# Refining an antibody against a MoaD/ThiS family protein

The target is a MoaD/ThiS family protein from Methanomethylovorans, possibly just one domain of it.

Target sequence: MKTSRSENISSTVSLSISMEPSKKQQKRMFFRYGTRYEDVLRELGINQETVILLKDGELVPLDEVASSGNLSIKKITSQG

The binder is an antibody Fv with a heavy chain (HC) and a light chain (LC).

Starting sequences: VH: QVQLVESGPGRVKPSQTLSLTCTVSGDSIGSQVGEWNWIRQPAGKELEWIGRIDGEGSTEYNPSLKSRVTISVDRSKNEFSLTLNSVTAADTAVYFCGRLVVFQNKFYWGQGTLVTVSS VL: AIQMTQSPSTLSASVGDRVTITCRASQDIGDDLAWYQQKPGKAPKLLIYDASNLQSGVPTRFSGSGSGTEFTLTISSLQPDDFASYYCQQYDDLFTFGRGTKVEIK

The starting site spans strand residues I17 to M19, K27, M29 and F30, loop residues K24, Q25 and G45, and helical E43 and L44. Binder residues carry HC or LC and are numbered sequentially along each chain; other residues are the target's.

Every structure and every verdict on binding here is computed, not measured. Each round modifies the current lead, the best design so far, and is compared with it.

## Round 1

What does HC V102I + HC F103L + LC D32T do? In CDR-H3, HC V102 grazes K27 and L44, while HC F103 packs against I17, S18, M19, Q25, K27 and L44. LC D32 brushes S22.

Result: Predicted binding is reduced. The pose shifts, with HC I102 against K27 and LC T32 against S22. HC L103 misses Q25 and K27, suggesting that leucine covers less surface than the aromatic ring.

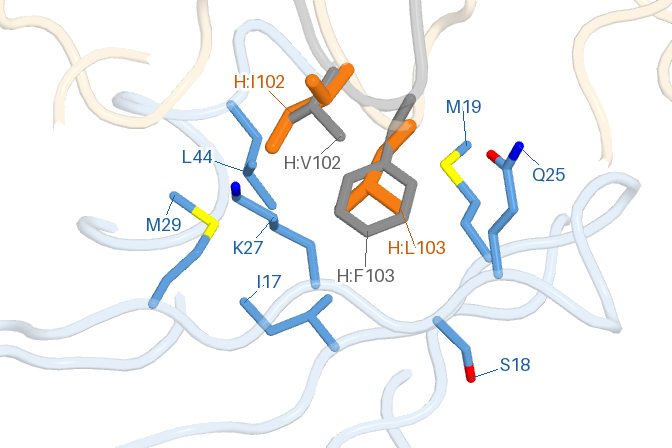
HC F103L and HC V102I near M19, K27 and L44, with old side chains gray, new ones orange and target residues blue. Each close-up shows one of several predicted models, with close polar atoms joined by dashes; the text counts only contacts that most of the models share.

## Round 2

How does HC G30L + HC G55A fare? These glycines, in CDR-H1 and CDR-H2, make no lasting target contact.

Result: Predicted binding is essentially unchanged, so the starting design stays. Neither new side chain engages the target. HC Q104 gains packing against G45, while HC Q32 loses its hydrogen bond to E43.

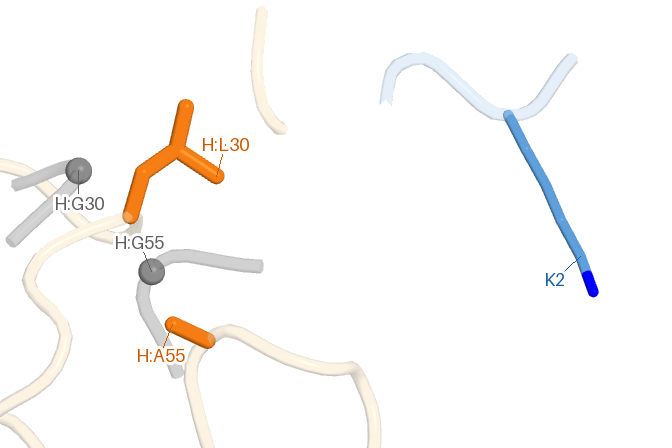
HC G30L and HC G55A, shown with K2.

## Round 3

What follows from HC Q32E + HC E56Y + HC N105T? HC Q32 rests on M29 and hydrogen-bonds to E43 and the F30 backbone. HC E56 skims K2, and HC N105 has no stable contact.

Result: Predicted affinity decreases sharply, and no reliable pose emerges. Glutamate at HC 32 might repel E43, although the other replacements could contribute.

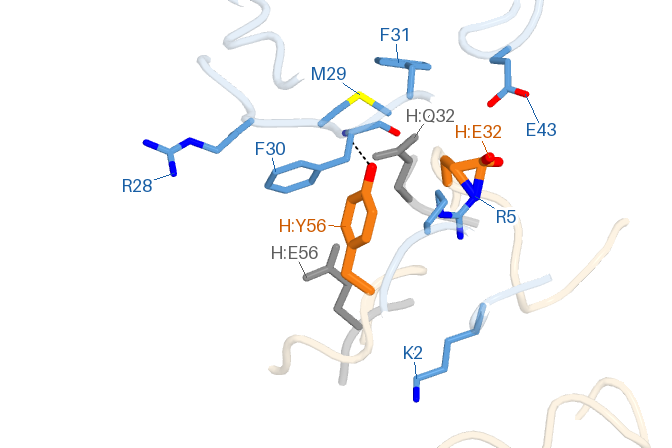
HC Q32E and HC E56Y with K2, M29, F30 and E43.

## Round 4

Does HC G34L + HC L100D matter? Neither residue, in CDR-H1 and CDR-H3 respectively, holds a steady contact with the target.

Result: Predicted binding is improved, and this design becomes the current lead. The new residues make no steady contact either, but HC E35 gains a salt bridge to K27. The pair may act indirectly by reshaping the loops.

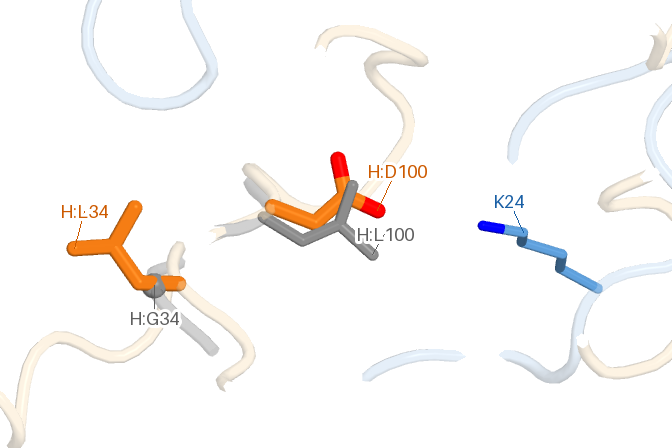
HC L100D and HC G34L, shown with K24.

## Round 5

What about HC G30L + HC V33S? HC G30 has no regular contact, while HC V33 lies against E43 and L44.

Result: Predicted affinity holds about level, and the pair is not kept. HC S33 retains only E43, and HC F103 loses K27. A small polar side chain seems tolerable at HC 33.

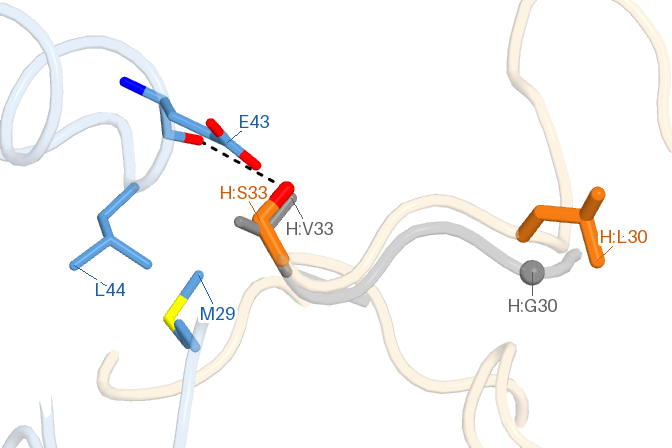
HC V33S and HC G30L with M29, E43 and L44.

## Round 6

Where does HC G30L + HC G55A + LC D92T take the design? The glycines lack steady contacts, and LC D92, in CDR-L3, now only brushes K23 and K24.

Result: Predicted affinity increases, and all three replacements join the current lead. LC T92 packs against S22 and forms a backbone-to-backbone hydrogen bond with K24. The HC pair still makes no contact and was neutral on the starting design, so threonine's fit against this loop is the likeliest cause.

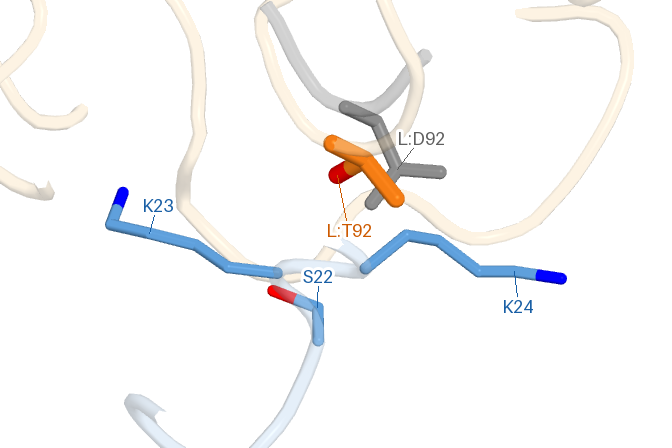
LC D92T beside S22, K23 and K24.

## Round 7

What happens with HC V33R + HC E35N + LC D32E? HC V33 touches M29, E43 and L44. HC E35 hydrogen-bonds to Q25 and pairs with K27; LC D32 does likewise with S22 and K23.

Result: Predicted binding is greatly reduced. HC R33 keeps only E43, HC N35 disengages, and LC E32 merely rests on P21 and S22. Losing the salt bridges probably contributes.

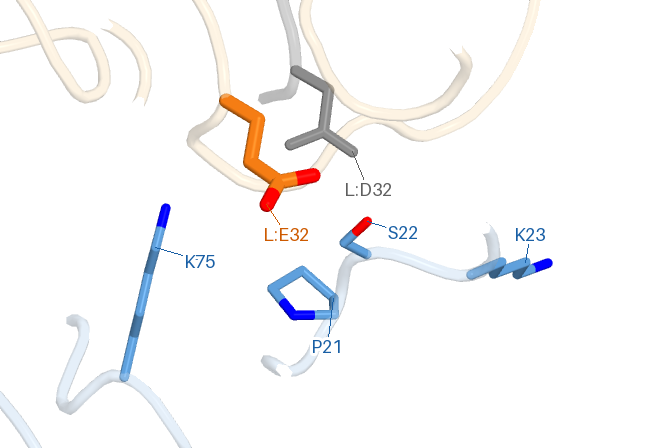
LC D32E with P21, S22, K23 and K75.

## Round 8

How does the design respond to HC V102A + LC D32E? HC V102 packs against K27 and M29, and LC D32 bonds with S22 and K23.

Result: Predicted affinity decreases. HC A102 loses M29, and HC Q32 loses its bond to E43. LC E32 hydrogen-bonds to S22 but trades K23 for K75, which may not offset the thinner packing.

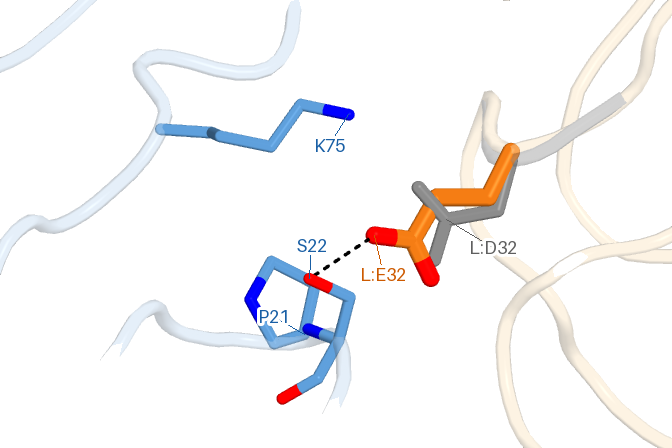
LC D32E near P21, S22 and K75, with the old binder laid onto the new pose.

## Round 9

What comes of LC D31T + LC N53S + LC T92D? LC D31, in CDR-L1, forms a salt bridge with K75. LC N53 has no lasting contact, and LC T92 holds S22 and the K24 backbone.

Result: Predicted binding is reduced. LC T31 and LC S53 make no steady contact. LC D92 pairs with K23, apparently too little to replace the K75 bridge and threonine's contacts.

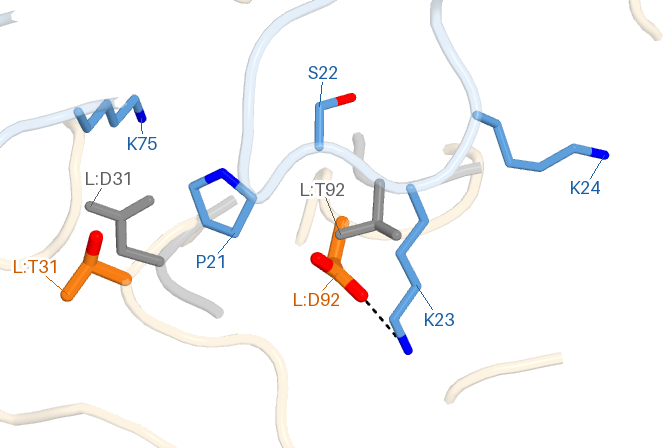
LC T92D and LC D31T with S22, K23, K24 and K75.

## Round 10

What is the effect of LC D31E + LC Y91S? LC D31 pairs with K75, while LC Y91 only grazes K23.

Result: Predicted binding is about unchanged, and the current lead stands. LC E31 preserves the bridge and touches P21, and LC S91 hydrogen-bonds to K24. Either acid appears workable at LC 31.

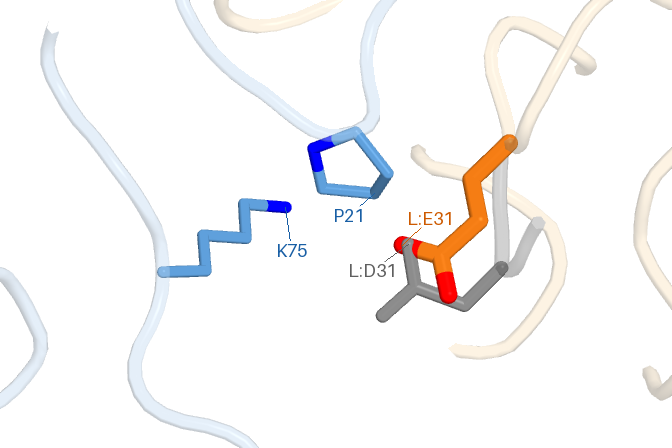
LC D31E with P21 and K75.

## Round 11

How does HC V33M + HC Q104N + LC D50Q turn out? HC V33 contacts M29, E43 and L44. HC Q104 hydrogen-bonds to the L44 and G45 backbones, and LC D50, in CDR-L2, pairs with K75.

Result: Predicted affinity decreases steeply, and the pose moves. HC M33 trades L44 for F31, the shorter HC N104 loses the G45 hydrogen bond, and neutral LC Q50 loses the bridge. HC R52 also approaches the like-charged K24. Any of these could contribute.

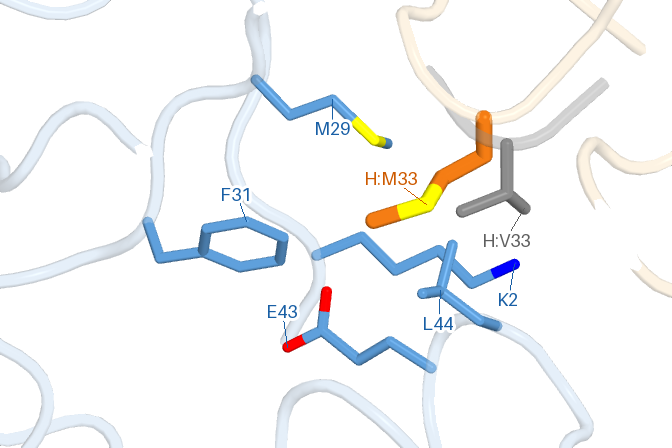
HC V33M with M29, F31, E43 and L44.

## Round 12

What does HC Q32I + HC V33F + HC R52M bring? HC Q32 bonds to F30 and E43, HC V33 lies on M29, E43 and L44, and HC R52 skims Q25.

Result: Predicted binding is strongly reduced, with no trustworthy pose. Isoleucine's side chain cannot hydrogen-bond, and phenylalanine may crowd the helix, but neither explanation is tested separately.

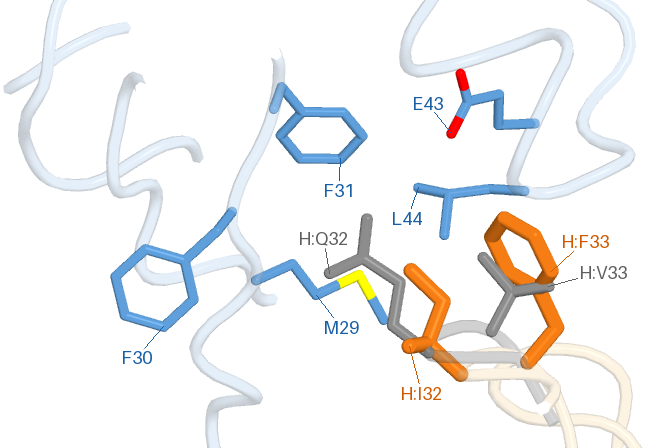
HC Q32I and HC V33F with M29, F30, E43 and L44.

## Round 13

What about HC E35Y + HC R52I + HC V102P? HC E35 engages Q25 and K27, HC R52 brushes Q25, and HC V102 touches K27 and M29.

Result: Predicted affinity decreases markedly, and the complex cannot be modelled with confidence. Tyrosine removes a charge partner for K27, and proline may distort CDR-H3.

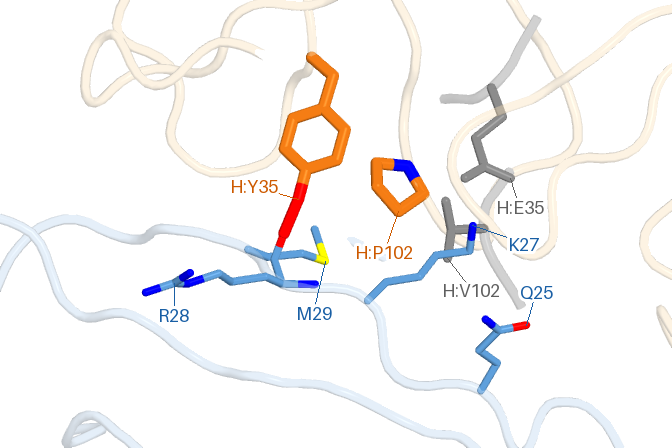
HC V102P and HC E35Y with Q25, K27 and M29.

## Round 14

How does HC E35R + HC D54W + LC D50A compare? Both HC acids form salt bridges with K27, and LC D50 forms one with K75.

Result: Predicted binding is reduced. HC W54 packs against K27, while HC R35 and LC A50 barely reach the target. New backbone hydrogen bonds from HC F103 and LC Y91 to Q25 seem insufficient to replace the charge pairing.

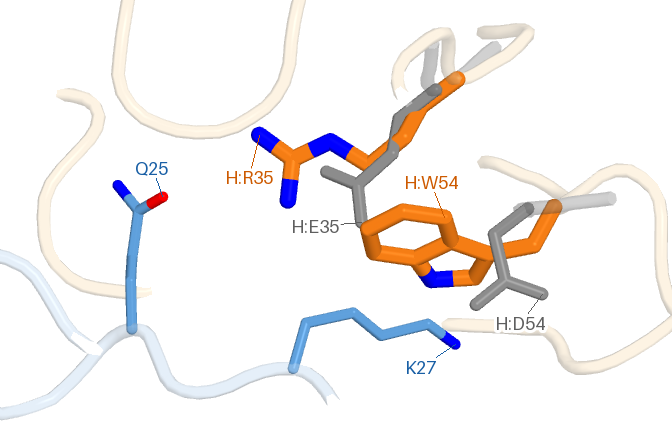
HC D54W and HC E35R with Q25 and K27.

## Round 15

What follows from HC V33P + HC D54E? HC V33 packs against M29, E43 and L44, and HC D54 pairs with K27.

Result: Predicted affinity decreases substantially. Both new residues keep the old partners, so the contacts do not explain the loss. Proline might strain CDR-H1.

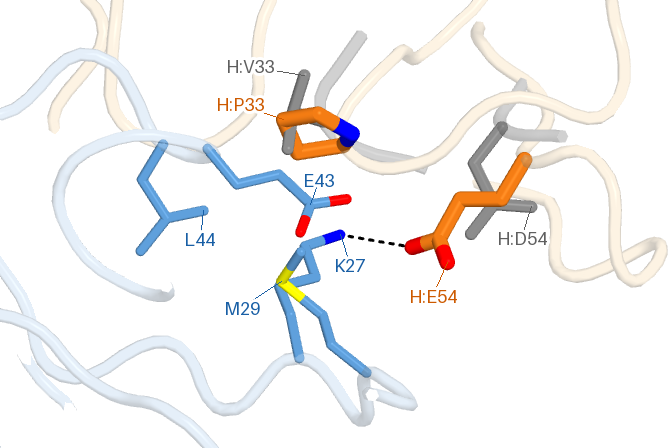
HC V33P and HC D54E with K27, M29, E43 and L44.

## Round 16

Does HC V102I + LC T92D change anything? HC V102 sits on K27 and M29, while LC T92 engages S22 and the K24 backbone.

Result: Predicted binding is reduced. HC I102 exchanges M29 for L44, and LC D92 only skims the loop. This fits a preference for threonine at LC 92, though isoleucine may share responsibility.

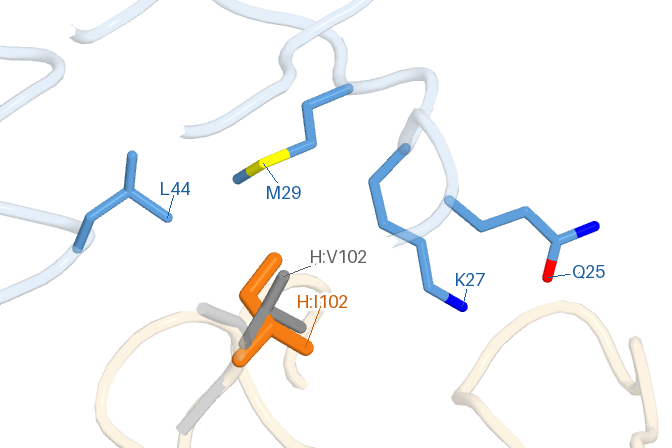
HC V102I with Q25, K27, M29 and L44.

## Round 17

What does HC D54W + LC T92Y do? HC D54 bridges to K27, and LC T92 contacts S22 and the K24 backbone.

Result: Predicted binding is severely reduced. HC W54 rests on K27, and LC Y92 lies on S22 and K23 without the backbone bond. HC E56 gains a bridge to K27, but HC E35 loses its own, and packing by HC V33 and HC V102 thins. The bulky rings may disturb the fit.

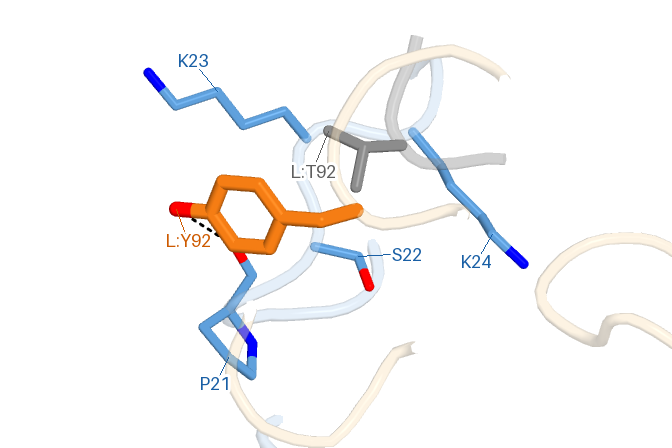
LC T92Y with P21, S22, K23 and K24.

## What this target wants

The best design is that of round 6, carrying HC G30L + HC G34L + HC G55A + HC L100D + LC D92T. Its predicted binding is greatly improved over the start, and the modelled interface is moderately confident.

Final sequences: VH: QVQLVESGPGRVKPSQTLSLTCTVSGDSILSQVLEWNWIRQPAGKELEWIGRIDAEGSTEYNPSLKSRVTISVDRSKNEFSLTLNSVTAADTAVYFCGRDVVFQNKFYWGQGTLVTVSS VL: AIQMTQSPSTLSASVGDRVTITCRASQDIGDDLAWYQQKPGKAPKLLIYDASNLQSGVPTRFSGSGSGTEFTLTISSLQPDDFASYYCQQYTDLFTFGRGTKVEIK

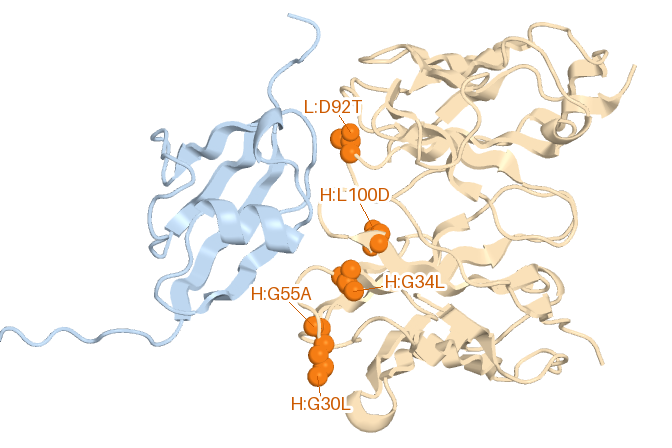
The final complex, target pale blue and binder pale orange, with side chains that differ from the start as orange spheres.

Because replacements came in groups, preferences at single positions are inferences. The predictions favor an aromatic HC F103 spread across I17 to M19 and L44, flanked by compact valine at HC 102. Glutamines at HC 32 and HC 104 supply hydrogen bonds to the target backbone, and HC 33 suits a small side chain, valine or serine.

The target's lysines call for acids: HC E35 and HC D54 for K27, LC D32 for K23, and LC D50 plus either acid at LC 31 for K75. At LC 92, however, the predictions prefer threonine, which lies against S22 and bonds with K24 through its backbone. Away from direct contact, they favor keeping HC L34 and HC D100 together.

They argue against removing those acids, placing bulky residues at HC 33, HC 54 or LC 92, and introducing proline at HC 33 or HC 102.